User: The target is acyl carrier protein from Anaerococcus: MSRNKEAINLSWLVEKWTIWDNSYLKNIWLNLDTLDLIRINDDMDNNDDIEESYIDIENNMDEFVCMPGREAVNKKLAREVFMDYLGSVDRDRLFENYNEYSADEEFLDLIYELGLENKLQEFREKIAGAILLNWANEEDIKVNKDMVVIDLYNRD
The starting minibinder is: ESVIYRVYLAIKSILAKYGHEAGADYIIDRVLNANLPKSVKEELSRILERYKGRVYGYIGIVINAIIVVARRHNVDRVKIFEEVFGIKKN

This is the structural model for those sequences.
Amino acid sequence: MSRNKEAINLSWLVEKWTIWDNSYLKNIWLNLDTLDLIRINDDMDNNDDIEESYIDIENNMDEFVCMPGREAVNKKLAREVFMDYLGSVDRDRLFENYNEYSADEEFLDLIYELGLENKLQEFREKIAGAILLNWANEEDIKVNKDMVVIDLYNRD
Amino acid sequence: ESVIYRVYLAIKSILAKYGHEAGADYIIDRVLNANLPKSVKEELSRILERYKGRVYGYIGIVINAIIVVARRHNVDRVKIFEEVFGIKKN
């Protein structure tokens, strides 16, 4: 049975998740009734703010769910799949400057240098969509699949 | 005072005392040895093992896993908090 009354747009979940932009890997709690988000950074937030957040969560326990974290993305696999996502011209350009030993920062610098940042962003959104769709199914959350997705782990 | 916040503090203390990997193993061991239904212990321990490698945000994962598993098995989540962390609602 679905936990939420109205389906949540998958594209909205992707927008709010921000896993690639969130270097601190915050715990994101979603209220399925109000669509409010509580973001808790275990390492950086002060204890009083964390306590207030958990009080809010506890007061609305049946509605809150924790969104996936960074462990849901295998960065090495994502990089490999992205190479397949590119057209042959862009893939060849990246391959000429990239090897299996390149650091993440070096890879991202190359993406920017080659003008591929929009393609990478589009790819990352589709990856996030697949992750969040699978998570929503596991959590009995009804979503409206309003975007194309790429599932890193179950490619056909 | 929030029961969930006290659980947060308990997990944080465990992870600080043992380090992340050993602390996560300690919590999983507490789950497996708790006086809880077998189905609850099996599912909860499986989830915690799956996410054990997540260094940041593990506290939230543990808390959410208990909430979800308690709901799925129609068990009082406070009972799970008590059996695993020694924390009571009062």
């Amino acid at each position: 049975m679905s936990r939420n009354k109205e389906a949540i747009n998958l594209s909205w979940l992707v927008e709010k998740w921000t896993i690639w932009d969130n270097s601190y890997l915050k715990n994101i709690w979603l209220n399925l009734d109000t669509l409010d988000l509580i973001r808790i950074n275990d390492d950086m937030d002060n204890n009083d703010d964390i306590e207030e957040s958990y009080i809010d969560i506890e007061n609305n326990m049946d509605e809150f769910v924790c969104m996936p974290g960074r462990e849901a993305v295998n960065k090495k696999l994502a990089r490999e799949v992205f190479m397949d996502y590119l057209g042959s011209v862009d893939r060849d350009r990246l391959f000429e400057n990239y090897n299996e030993y390149s650091a993440d920062e070096e890879f991202l610098d190359l993406i920017y240098e080659l003008g591929l940042e929009n393609k990478l962003q589009e790819f990352r959104e589709k990856i996030a969509g697949a992750i969040l769709l699978n998570w929503a199914n596991e959590e009995d959350i009804k979503v409206n699949k309003d975007m194309v997705v790429i599932d890193l782990y179950n490619r056909d | 005072e929030s029961v969930i916040y006290r659980v947060y503090l308990a997990i944080k203390s465990i992870l600080a005392k043992y380090g992340h990997e050993a602390g996560a193993d300690y919590i999983i061991d507490r789950v497996l040895n708790a006086n809880l239904p077998k189905s609850v212990k099996e599912e909860l321990s499986r989830i915690l093992e799956r996410y054990k490698g997540r260094v940041y945000g593990y506290i939230g994962i543990v808390i959410n896993a208990i909430i979800v598993v308690a709901r799925r098995h129609n068990v009082d989540r406070v009972k799970i908090f008590e059996e695993v962390f020694g924390i009571k609602k009062n």
Where do they meet?

Reply: Every structure and binding outcome here is a computational prediction, not a measurement. Binder helix 1 lies against target I50, E51, Y54 and E58, while helix 4 reaches target W29, M61 and C66. The site is a hydrophobic patch with a largely acidic rim.

User: Binder V3 hydrogen-bonds through its backbone to target E58, Y8 contacts target D42, I50 and Y54, and I67 meets target W29 and M61. What would you expect V3S+Y8Q+I67L to do to binding?

Reply: Probably weaken it. No reliable pose emerges. Losing the Y8 ring may cost hydrophobic contact, but this step cannot separate the three changes.

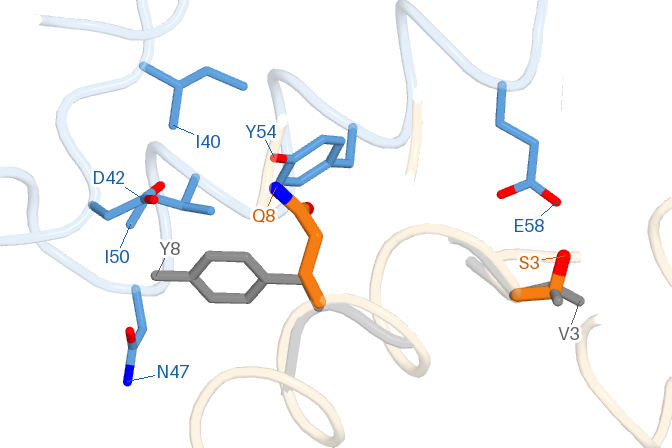
Y8Q and V3S, old side chains gray and new orange, with target D42, I50, Y54 and E58 in blue. Throughout, dashed lines are the polar contacts of just the one model drawn; some don't hold up in repeat predictions, and the text doesn't count them.

User: Y5, on helix 1, rests against target I50 and E51. Rate Y5S: helps, hurts, or neutral?

Reply: Hurts badly, by prediction, leaving the binder's placement uncertain. Serine is probably too small and polar to cover that surface.

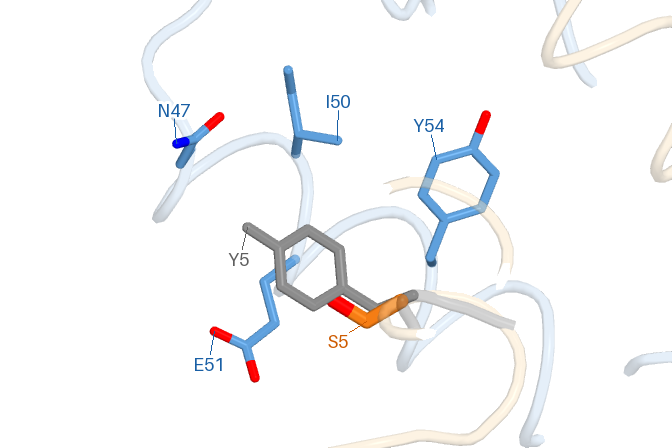
Y5S, overlaid on the earlier pose, beside target I50, E51 and Y54.

User: K12, further along helix 1, grazes target N47. Does K12Y bind more tightly than the incumbent, our best design so far?

Reply: No; predicted binding is weaker, with no dependable pose. So slight an original contact does not explain the loss.

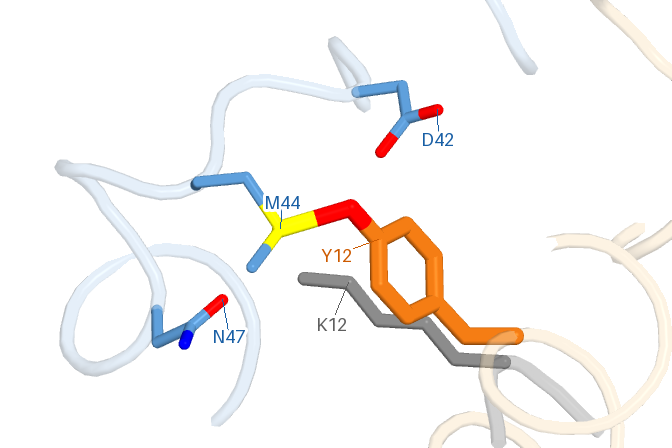
K12Y near target D42, M44 and N47.

User: Binder I4 sits against target Y54, E58 and M61, Y8 covers target I50 and Y54, and loop residue V55 has no lasting contact. What should I4N+Y8N+V55W do?

Reply: Probably weaken binding greatly. The model cannot place this variant reliably. Putting polar amides against the hydrophobic patch is a plausible cause, though V55W may contribute.

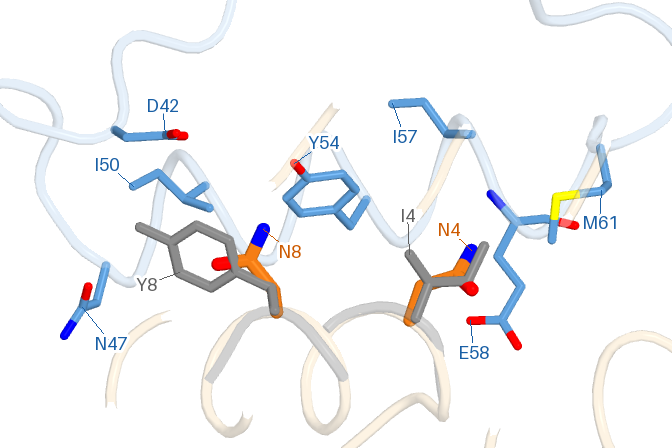
I4N and Y8N, overlaid on the earlier pose, facing target I50, Y54, E58 and M61.

User: Binder K12 only brushes target N47, and R50, on helix 3, has no steady partner. How do you rate K12A+R50H?

Reply: It is predicted to hurt, and the pose is unresolved. Removing positive charge may reduce attraction to this acidic target, which would also fit K12Y.

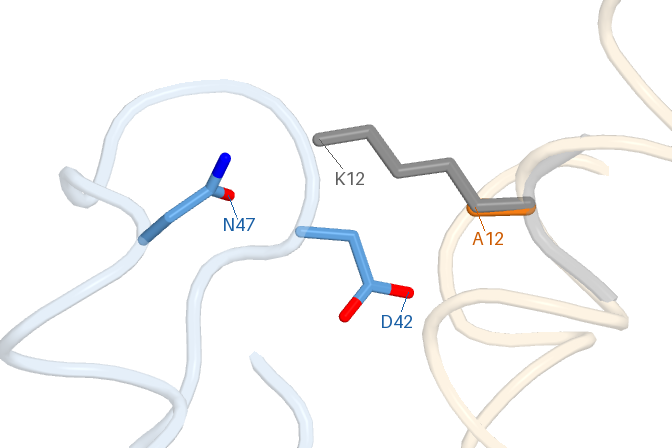
K12A, overlaid on the earlier pose, near target D42 and N47.

User: Binder S2 touches target I55 and hydrogen-bonds to target E58, while Y5 meets target I50 and E51. Does S2A+Y5F bind more tightly?

Reply: No, modelled binding is essentially unchanged, so the start remains the incumbent. A2 loses the hydrogen bond but stays in contact, F5 adds target Y54, and some contacts shift elsewhere. Set beside Y5S, this suggests the ring matters more than its hydroxyl.

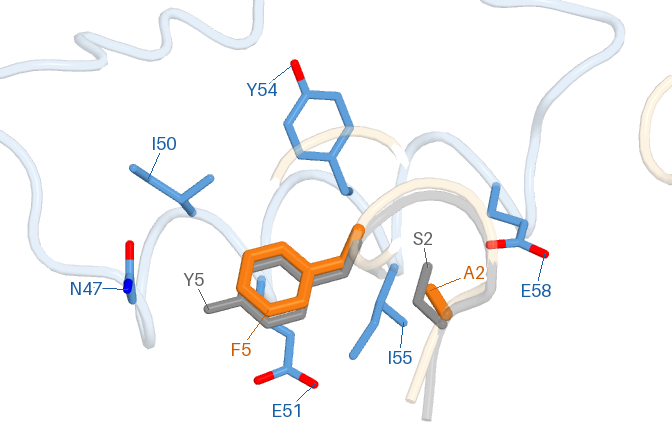
Y5F and S2A with target I50, E51, Y54, I55 and E58.

User: On helix 4, G60 skims target N27, W29, D42 and Y54, and R71 lies near the like-charged target R3. On helix 5, R77 touches target M61. What do you expect from G60Y+R71E+R77I?

Reply: Probably weaker binding. No trustworthy pose shows why. Tyrosine may not fit where glycine sits, or the extra net negative charge may be unwelcome.

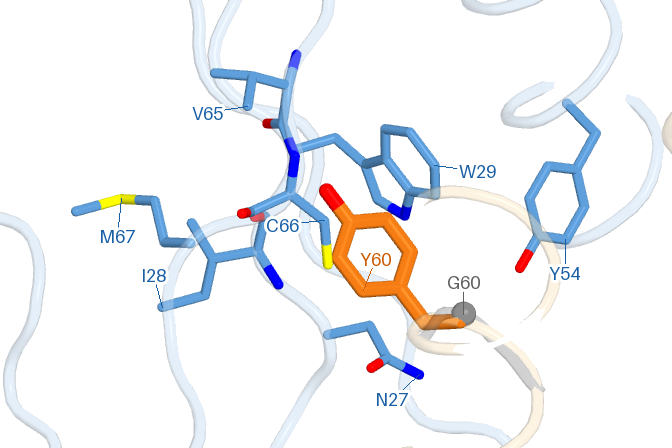
G60Y, overlaid on the earlier pose, among target N27, W29, Y54 and C66.

User: Binder I4 contacts target Y54, E58 and M61, loop residue R54 forms a salt bridge with target E71, and N64 meets target W29 and C66. Does I4L+R54K+N64F help or hurt?

Reply: Neither, in the prediction, and it is not kept. The binder docks differently: L4 meets target L25, K54 reaches target W29, M61 and F64, and binder F64 lies on target N27, I40 and N41. That says little about how these changes suit the original pose.

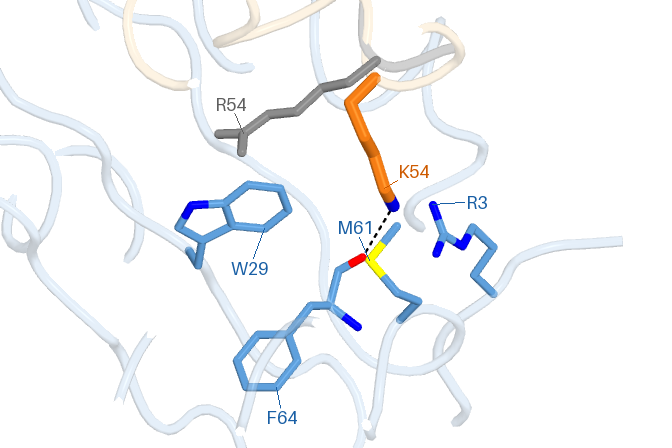
R54K, with the old binder overlaid on the new pose, near target R3, W29, M61 and F64.

User: On helix 4, I63 leans on target Y54, and R72 just reaches target E138. Does I63R+R72K tighten binding?

Reply: No; computed binding is far weaker, without a credible pose. Forcing a charge into the hydrophobic patch seems a likelier cause than the conservative R72K, although neither is tested alone.

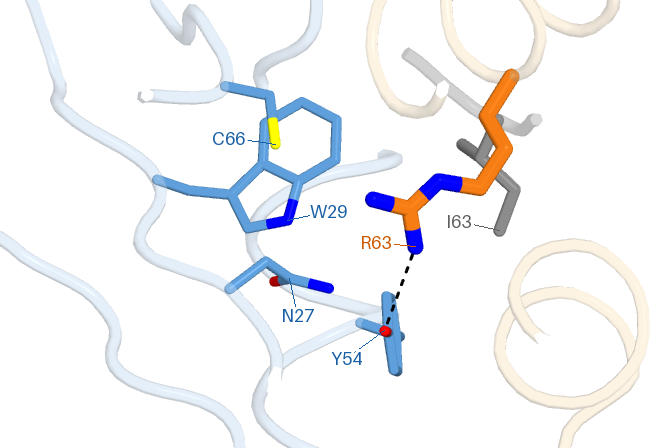
I63R beside target N27, W29, Y54 and C66.

User: V78, on helix 5, makes no consistent target contact. What would V78Y do to binding?

Reply: The prediction is a large strengthening, and this becomes the incumbent. Y78 lies against target E58 and M61 and hydrogen-bonds to that glutamate, while binder R77 gains a salt bridge with target D62. Tyrosine apparently spans a gap that valine cannot.

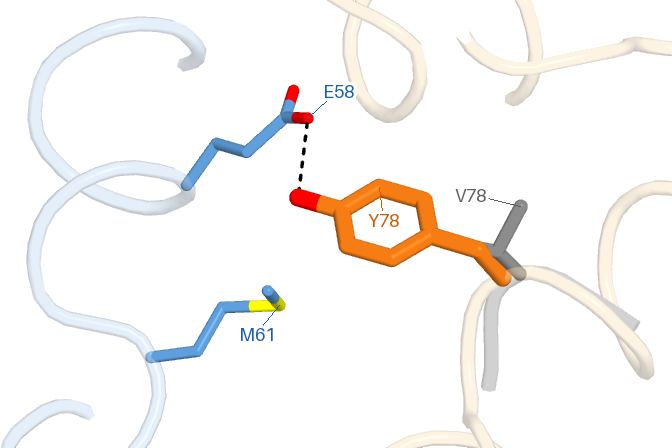
V78Y with target E58 and M61.

User: Binder I4 still nestles against target Y54, E58 and M61. How does I4N rate alone?

Reply: It is expected to hurt severely, and no clear pose remains. This isolates position 4, which seems to need a nonpolar side chain.

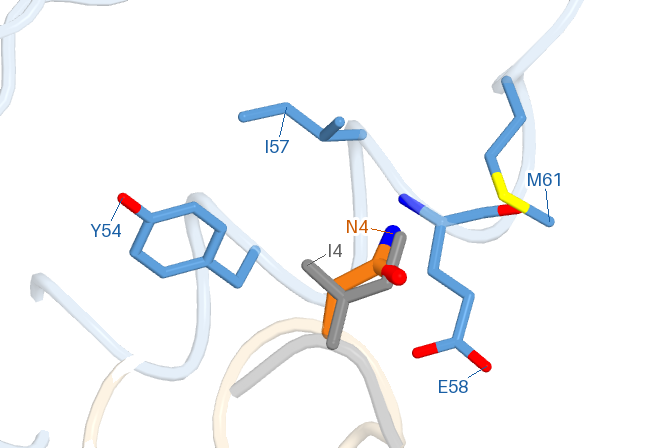
I4N, overlaid on the earlier pose, beside target Y54, I57, E58 and M61.

User: Binder I4 has those same contacts, and Y51, on helix 3, now hydrogen-bonds to target E138. Does I4V+Y51K bind more tightly than the incumbent?

Reply: Yes, predicted binding is tighter, and both changes carry forward. V4 gives up target M61 but keeps the other contacts, including a backbone hydrogen bond to target E58. K51 forms a salt bridge with target E138. The charge pair may supply the gain, but the changes are not separated.

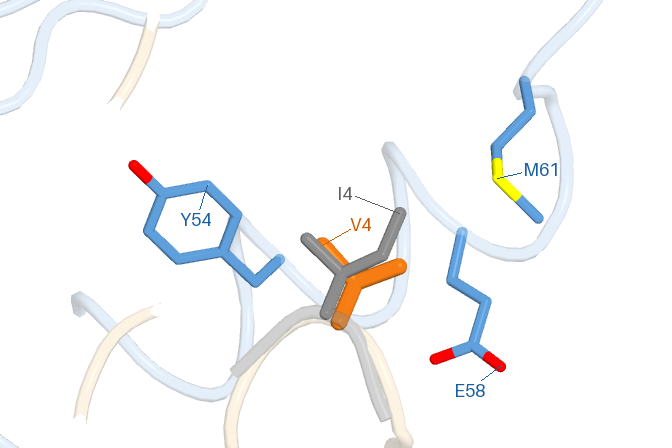
I4V with target Y54, E58 and M61.

User: Binder Y5 now covers target I50, E51 and Y54, V68 on helix 4 grazes target E139, and Y78 holds target E58 and M61. What do you expect of Y5V+V68N+Y78N?

Reply: Probably much weaker binding. V5 trades target I50 for I55, N68 hydrogen-bonds to target E139, and N78 has no stable contact. The new bond apparently cannot repay the loss of both rings.

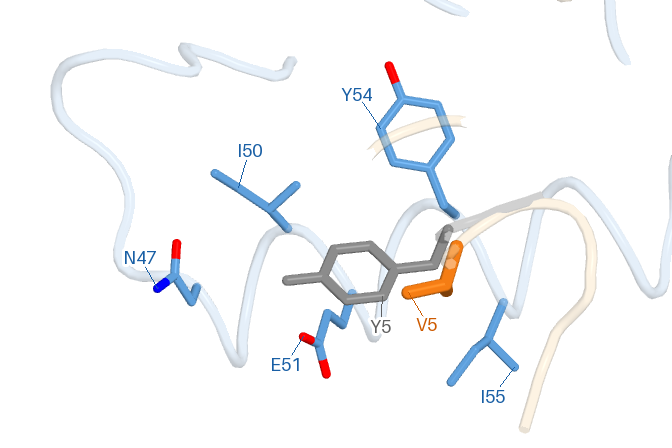
Y5V near target I50, E51, Y54 and I55.

User: In the binder's loop, Y56 lies along target K26, R70 and E71, hydrogen-bonding to the latter two, and the G57 backbone bonds to target N27. Rate Y56E+G57L.

Reply: Neutral, as modelled, so the incumbent stays. E56 forms a salt bridge with target R70. L57 loses target N27, which the backbone of binder G60 picks up. Gains and losses may cancel.

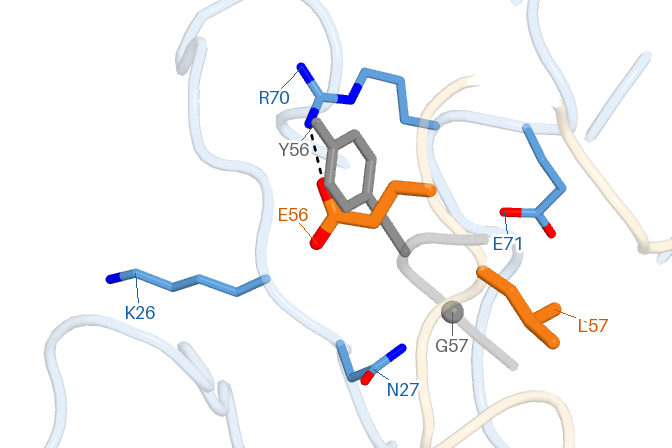
Y56E and G57L with target K26, N27, R70 and E71.

User: Binder R54 now rests on target E71 and A72, with Y56 and G57 as just described. Does R54Q+Y56S+G57A bind more tightly?

Reply: Yes, it is predicted to, and it becomes the incumbent. Q54 touches target P68 and A72 and bonds to the backbone of target G69. S56 hydrogen-bonds to target R70 and E71, A57 keeps the bond to target N27, and binder K51 adds a salt bridge with target E139. Smaller polar residues may seat the loop better, though no single change can be credited.

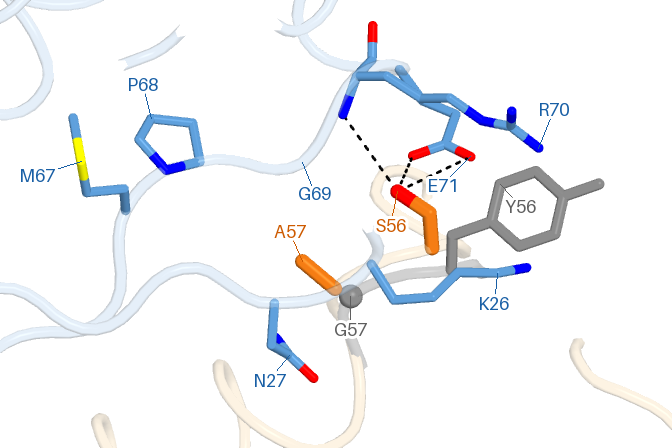
Y56S and A57's change, G57A, beside target N27, P68, G69, R70 and E71.

User: Which design is best overall?

Reply: The one carrying I4V+Y51K+R54Q+Y56S+G57A+V78Y, with a confidently modelled interface and far better predicted binding than the start: ESVVYRVYLAIKSILAKYGHEAGADYIIDRVLNANLPKSVKEELSRILERKKGQVSAYIGIVINAIIVVARRHNVDRYKIFEEVFGIKKN

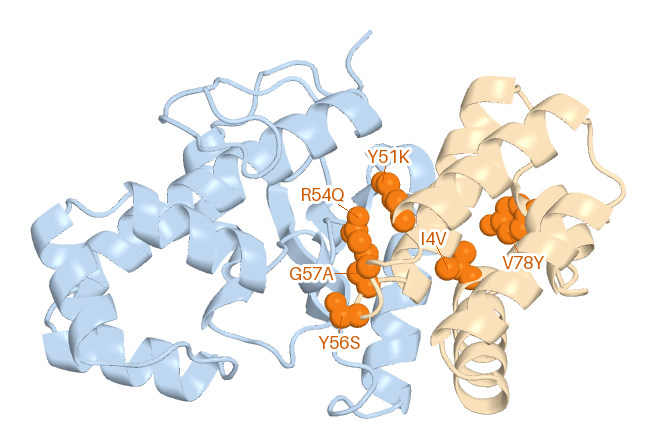
The final complex, target pale blue and binder pale orange, with changed side chains as orange spheres.

User: What does this target want from a binder?

Reply: The predictions favor nonpolar cover over target W29, I50, Y54 and M61: valine or isoleucine at binder position 4, aromatic rings at 5 and probably 8, and the retained isoleucines at 63 and 67. Tyrosine at 78, reaching target E58 and M61, is the clearest single gain.

Around that core, they favor positive binder residues facing acidic ones: R50 and K51 near target E138, and R77 near target D62. The binder's loop does best with Q54, S56 and A57 together, hydrogen-bonding to target N27 and G69 through E71.

They disfavor small polar residues at binder positions 4 and 5, and replacing K12. On the less certain evidence of combined changes, they also argue against losing the ring at 8, adding bulk at 60 or placing a charge at 63.